# Designing a minibinder against a bacterial transposase

The target was a bacterial transposase, or possibly one domain of it: MAKRNSKTAAQQCRYYEVDNIFVYMVETYINGNFETFRRLYHELNKDARRDFMDFLLSEVEPTYWREILKQII

The starting minibinder was: SAVMKEAAKVSGLPKSAIDKFVSLVLNNPDMSDKEIIKEFFEYAKKNGVSEKDIDSLEKITKMIGGNAVVLAILIIVFHDD

All structures and outcomes described here came from computational predictions of the interface, not from measurements.

## The binder's fifth helix and its surroundings

The first variant, S1E+V69M, had lower predicted affinity than the starting design, which served as the template. Binder Val69, in helix 5, had rested against target Trp65 and Arg66, while Ser1 at the binder's N-terminus had only grazed target Asp54. The model could not place the variant reliably, so there were no new contacts to compare. The longer methionine may have fitted poorly, or the glutamate may have been repelled by Asp54.

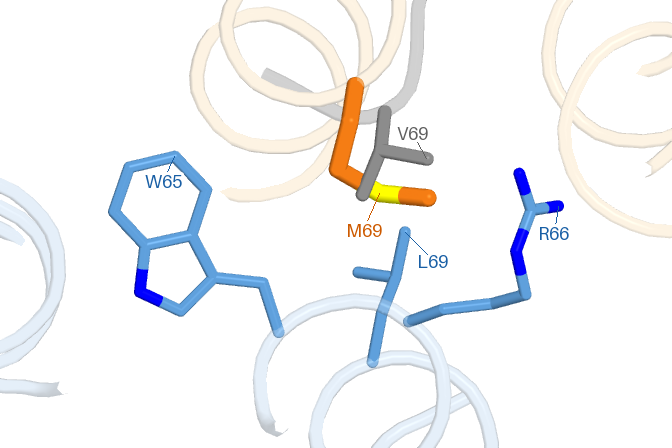
V69M beside target Trp65, Arg66 and Leu69, with the old side chain in gray, the new one in orange and target residues in blue. Only one of the repeated predictions is pictured each time, with dashes for its possible hydrogen bonds; some don't hold up in repeat predictions, and the text doesn't count them.

V77F+D81Q was also expected to hurt binding. Binder Val77, farther along helix 5, had nestled against target Arg49, Arg50 and Met53, whereas the binder's terminal Asp81 had scarcely reached target Lys46. No dependable complex emerged. An aromatic ring takes much more room than valine, making crowding plausible, although the lost negative charge could also have mattered.

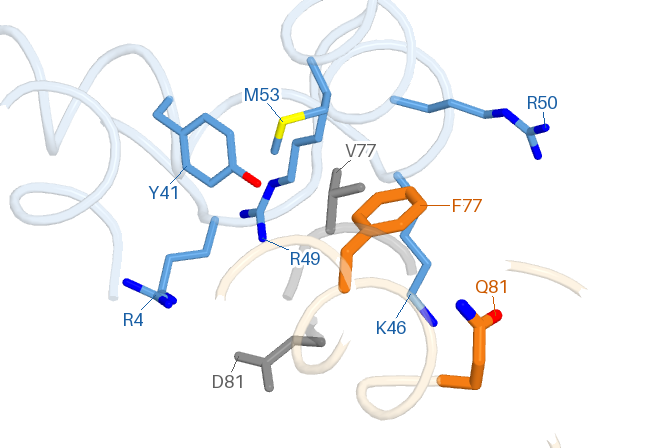
V77F+D81Q with nearby target residues, including Lys46, Arg49, Arg50 and Met53.

With F21L+S50K, predicted affinity was higher, and this variant became the template. Neither binder position 21 in helix 2 nor position 50 in a loop touched the target consistently, before or after. Elsewhere, binder Ser1 gained a hydrogen bond to target Asp54, and binder Met4 and Val25 settled against target Met53 and Leu69, respectively, while binder Ile76 left Leu69. The benefit was probably indirect, perhaps a small adjustment in how the helices sat.

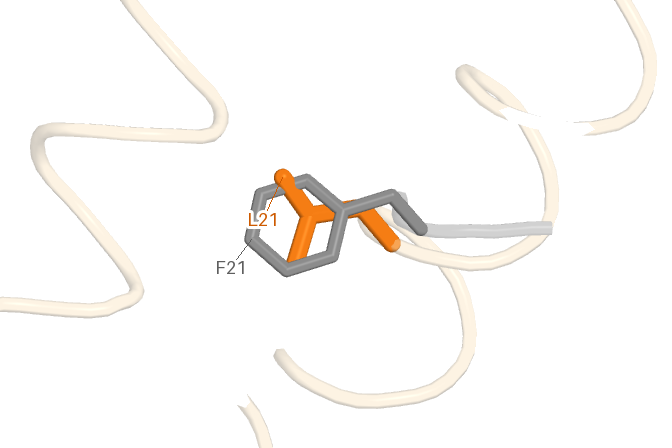
F21L, with no target residue near enough to be drawn.

F78Y+D81E made the new template less likely to bind, by the model. Binder residue 78, in helix 5, lay against target Arg50 as either phenylalanine or tyrosine. Binder Asp81 had only brushed target Arg4 and Lys46, and the longer glutamate formed a salt bridge with Arg4. These contacts looked favorable and did not explain the decline.

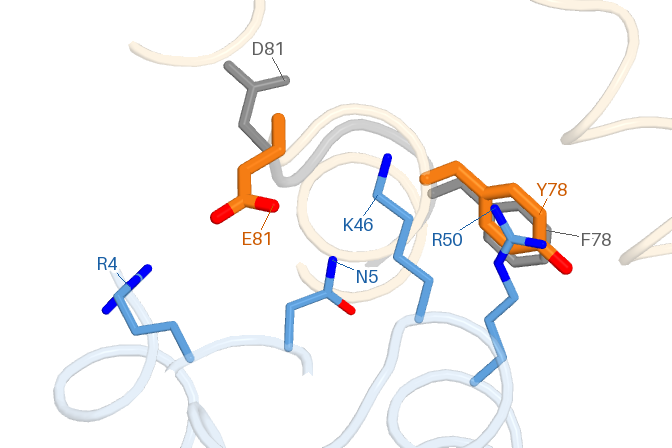
F78Y+D81E near target Arg4, Asn5, Lys46 and Arg50.

Predicted affinity was far lower for V69L+V77W. In the template, binder Val69 had touched target Trp65, Arg66 and Leu69, and binder Val77 had touched target Arg49, Arg50 and Met53. Both mutations kept hydrophobic character but added bulk to the contact face of helix 5, and the variant's placement became uncertain. Larger side chains may have held the helix away from the target.

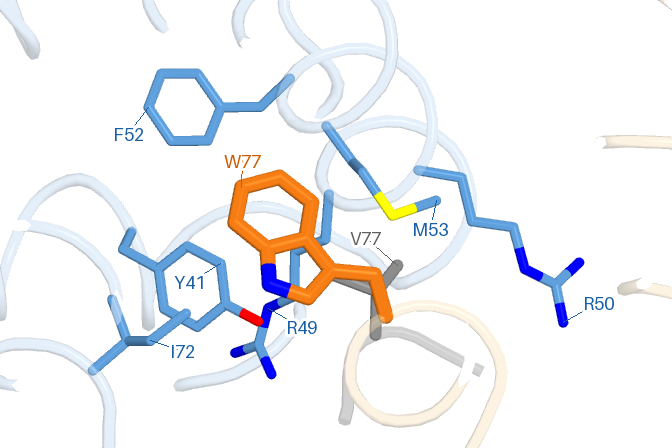
V77W among target residues including Tyr41, Arg49, Arg50 and Met53.

I73Y+F78R was expected to hurt badly. Binder Ile73 had occupied a hydrophobic patch formed by target Met53, Trp65 and Leu69, and binder Phe78 had leaned on target Arg50. The model found no convincing arrangement for the variant. Tyrosine brought a large ring and a hydroxyl to a nonpolar site, and arginine put a positive charge near another, so either could have been responsible.

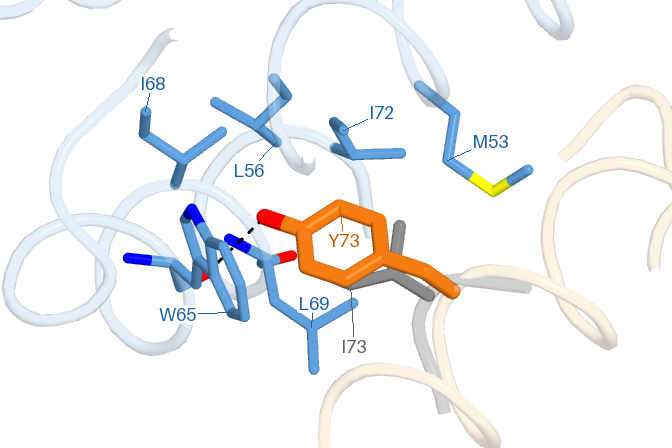
I73Y with surrounding target residues, including Met53, Trp65, Leu69 and Ile72.

## The ends of the binder chain

The variant S1I+D80E had lower predicted affinity. Near the binder's C-terminus, Glu80 kept the salt bridge that aspartate had made with target Arg49, adding a hydrogen bond to target Tyr41 and a backbone hydrogen bond with target Lys46. At the other end, Ile1 lost serine's hydrogen bond to target Asp54, and binder Met4 and Leu74 both came away from target Met53. Those losses may have outweighed the new polar contacts, which often yield little when water competes for the same groups.

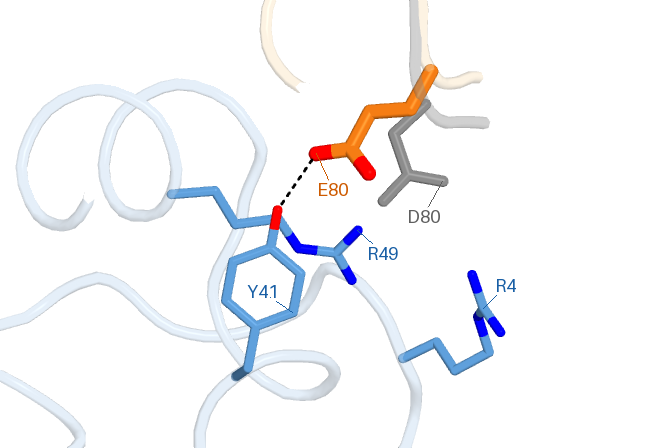
D80E beside target Arg4, Tyr41 and Arg49.

## Around the target's C-terminal helix

By the model, V22M+V69D was less likely to bind than the template. Binder residue 22, in helix 2, touched target Ile73 as either valine or methionine. Binder Asp69 formed a salt bridge with target Arg66 but gave up valine's contacts with target Trp65 and Leu69. Binder Val25 and Leu26 also lost Leu69, and Val25 lost its backbone hydrogen bond to Arg66. The charge pair apparently did not repay the lost packing.

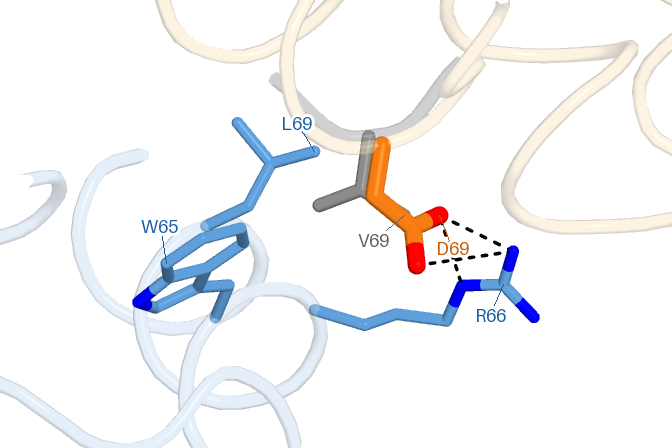
V69D next to target Trp65, Arg66 and Leu69.

V25I+V49I gave far higher predicted affinity and was carried forward as the template. Binder Val25, in helix 2, had touched target Leu69 and made a backbone hydrogen bond to target Arg66; Ile25 instead lay against target Ile73. Binder loop residue 49 had no lasting target contact in either form.

The binder also shifted on the target. Its Asp33 gained a salt bridge with target Arg66, its Val69 exchanged target Trp65 for Lys70, and its Val70 reached target Leu69, while its Leu26 left target Leu69 and Lys70. The extra carbon at position 25 may have favored this new seating, but an indirect contribution from Ile49 could not be excluded.

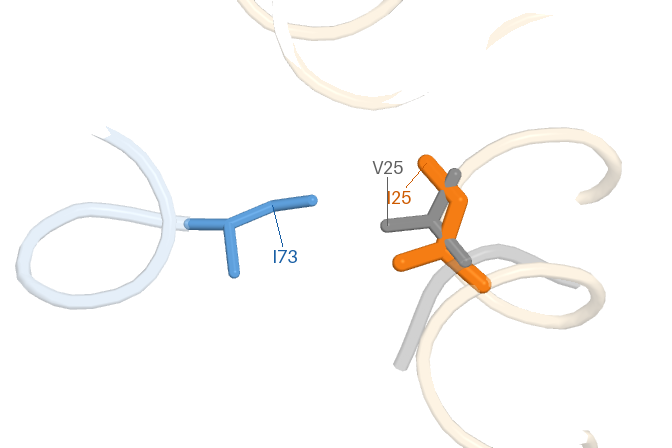
V25I near target Ile73, with the old binder superimposed on the new pose.

## Around target Arg50, Met53 and Asp54

A72S+L74A was much less likely to bind, according to the model. Within helix 5, binder Leu74 had covered target Met53 and Leu57, while binder Ala72 had made only glancing contact with target Ile73. The variant had no trustworthy docked position. Trimming leucine to alanine probably removed useful hydrophobic surface, though serine, which favors helices less than alanine does, may have added to the cost.

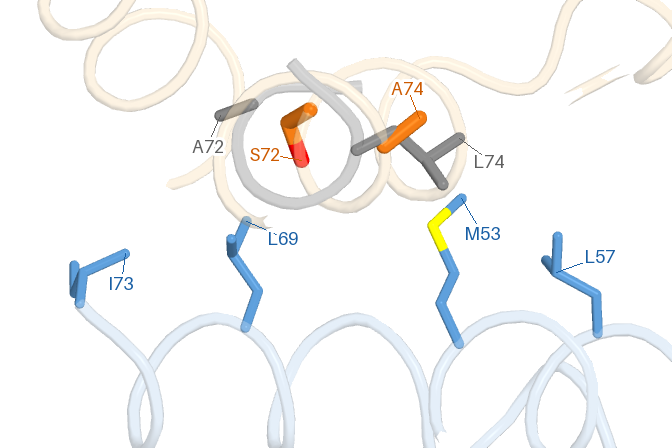
A72S+L74A with target Met53, Leu57, Leu69 and Ile73.

For M4Y+F78E, predicted affinity fell sharply. Binder Met4, in helix 1, had touched target Met53 and Asp54; tyrosine hydrogen-bonded to Asp54 but no longer lay against Met53. Binder Glu78 replaced the ring's packing against target Arg50 with a salt bridge and made a backbone hydrogen bond with target Lys46. The binder moved, and its Ser1, Ile25 and Asp33 lost target Asp54, Ile73 and Arg66, respectively. Despite other new contacts from helix 2, the altered seating seemed to cost more than the polar bonds returned.

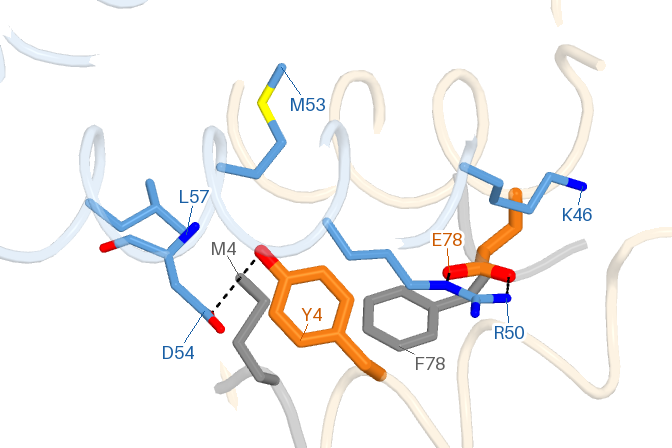
M4Y+F78E alongside target Lys46, Arg50, Met53, Asp54 and Leu57.

The pair V77W+H79E was expected to hurt considerably. Binder Val77 had sat against target Arg50 and made a backbone hydrogen bond with it, and binder His79, in the tail, had made one with target Lys46. The variant could not be positioned with confidence. This echoed the earlier result with tryptophan at 77 and strengthened the suspicion of crowding, although each variant had carried another mutation.

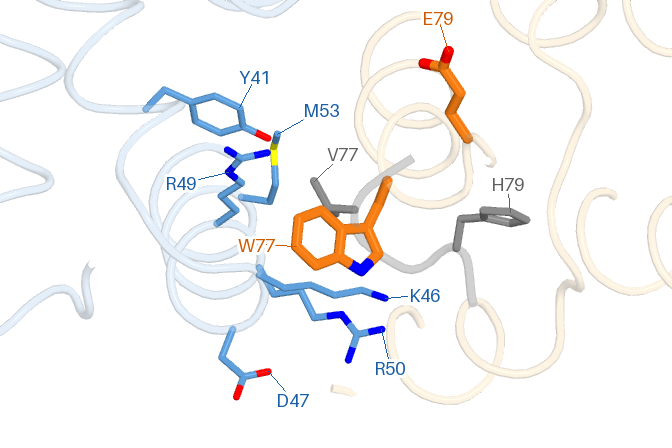
V77W+H79E near target residues including Lys46, Asp47, Arg49 and Arg50.

## Binder helices 1 and 2

L21F+K50S left predicted affinity about the same, so the template kept Leu21 and Lys50. The mutations restored the binder's starting residues, and again neither position had a persistent target contact. The earlier advantage of leucine and lysine was thus no longer evident once Ile25 and Ile49 were present, suggesting that it depended on the rest of the sequence.

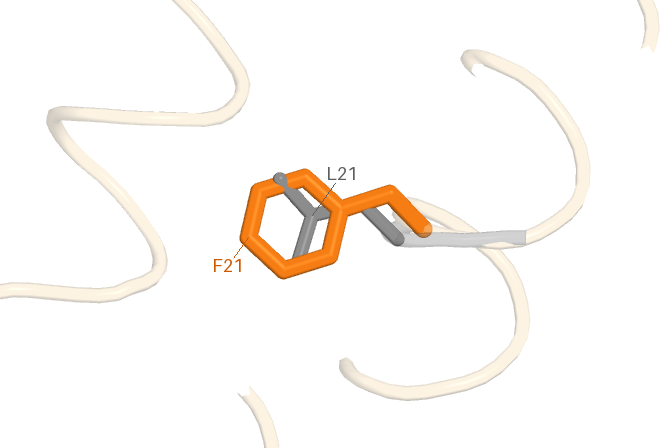
L21F, with no target residue within drawing distance.

M4I+F78D had far lower predicted affinity. Binder Ile4 touched target Arg50 and Asp54 but lost methionine's contact with target Met53. Binder Asp78, like glutamate before it, traded aromatic packing for a salt bridge with Arg50 and a backbone hydrogen bond with target Lys46. The binder slid again, regaining some older contacts while separating its Ile25 from target Ile73 and its Asp33 from target Arg66. Changes on one side of the interface appeared able to undo contacts on the other.

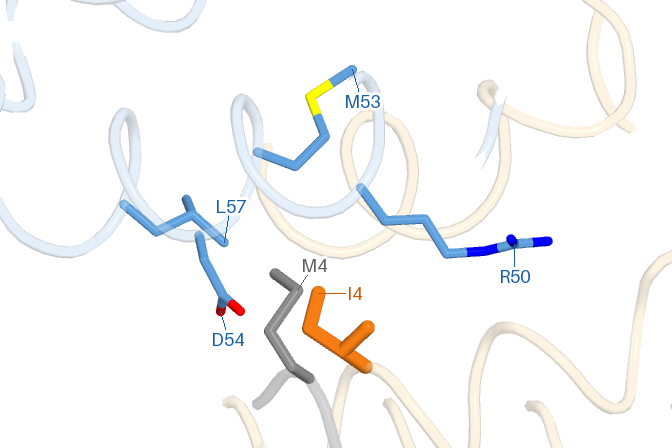
M4I beside target Arg50, Met53, Asp54 and Leu57.

## The rim of the interface

The model rated D33E+I64F much less likely to bind. Binder residue 33, in helix 3, kept its salt bridge with target Arg66. In helix 4, binder Ile64 had only skimmed target Leu57 and Trp65, and phenylalanine made fuller contact with Leu57. Nothing in these contacts accounted for so large a drop.

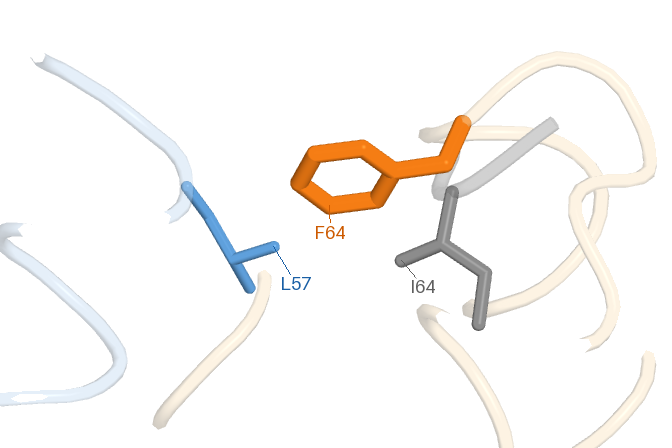
I64F next to target Leu57.

N67A+I76W lowered predicted affinity greatly. Binder Asn67, in the loop before helix 5, had been in faint contact with target Trp65 and Arg66, and alanine kept no regular contact. Binder Ile76 had just reached target Lys46, whereas tryptophan rested on target Ile72. The contacts left the loss unexplained, though replacing the asparagine could have disturbed the turn into the helix.

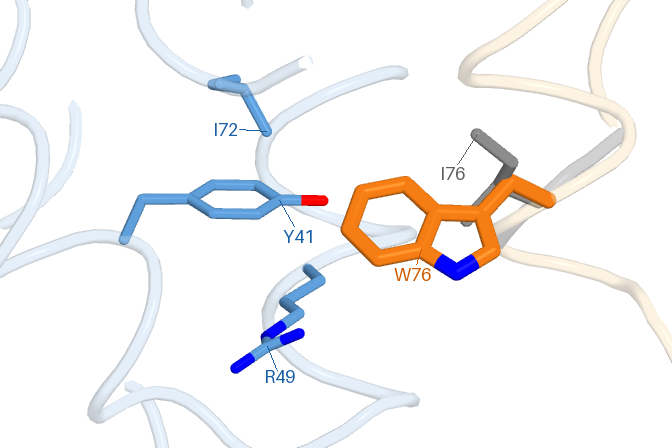
I76W with target Tyr41, Arg49 and Ile72.

## Where binder helices 1 and 5 meet the target

M4Q+V77K was expected to hurt. Binder Gln4 lost methionine's packing and hardly reached target Asp54. Binder Lys77 kept valine's contacts with target Arg50, extended along target Met53 and formed a salt bridge with Asp54, so a long, flexible side chain could be accommodated. However, the binder shifted, and its Ser1, Ile25 and Asp33 lost their template partners, which may have outweighed that gain.

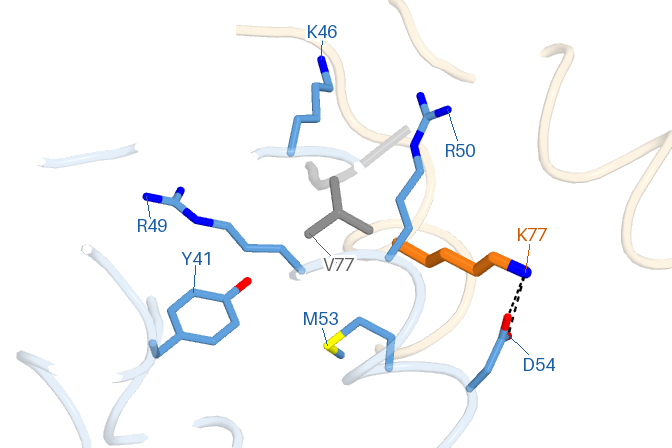
V77K among target residues including Arg49, Arg50, Met53 and Asp54.

With M4F+F78Y, predicted affinity was far lower. Binder Met4 had lain against target Met53 and Asp54, and binder Phe78 against target Arg50, but the variant gave no reliable binding geometry. Tyr78 had preserved the Arg50 contact in an earlier template, which cast some suspicion on the rigid ring at position 4 without isolating it.

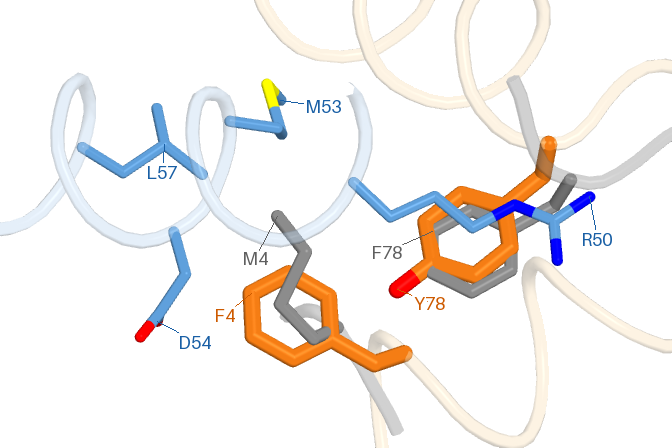
M4F+F78Y near target Arg50, Met53, Asp54 and Leu57.

## What this target wants from a binder

The best design carried F21L+V25I+V49I+S50K, with a confidently modelled interface and far higher predicted affinity than the start. Its sequence was: SAVMKEAAKVSGLPKSAIDKLVSLILNNPDMSDKEIIKEFFEYAKKNGIKEKDIDSLEKITKMIGGNAVVLAILIIVFHDD

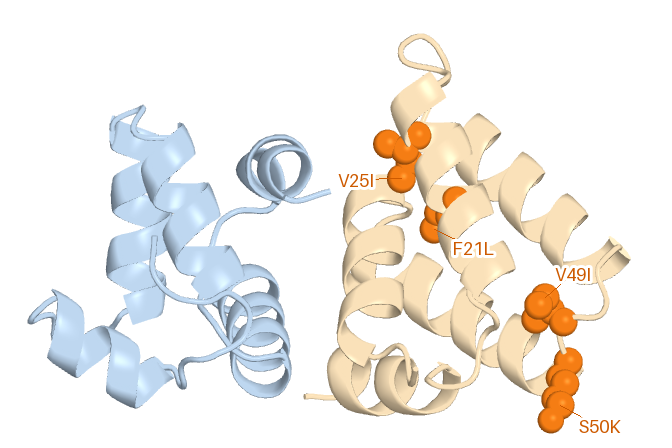
The whole final complex, with the target in pale blue, the binder in pale orange and side chains that differ from the start as orange spheres.

The predictions favored a hydrophobic face on binder helix 5. Its Val69, Val70, Ile73 and Leu74 together covered target Met53, Leu57, Trp65 and Leu69, while a compact Val77 and an aromatic Phe78 met target Arg50. Around that core, they favored isoleucine at binder position 25 against target Ile73, aspartate at 33 paired with target Arg66, and a flexible methionine at 4 against target Met53 and Asp54. Hydrogen bonds from binder Ser1 to target Asp54 and, through the backbone, from binder His79 to target Lys46 completed the interface.

Because mutations came in pairs, advice about single positions remained an inference. The predictions disfavored variants with larger side chains at binder positions 69, 73 or 77, a shortened Leu74, a replaced Met4, or a charge at 69, 77 or 78. Variants whose mutated residues formed new salt bridges consistently had lower predicted affinity, so the model favored preserving the close nonpolar fit over adding charge pairs.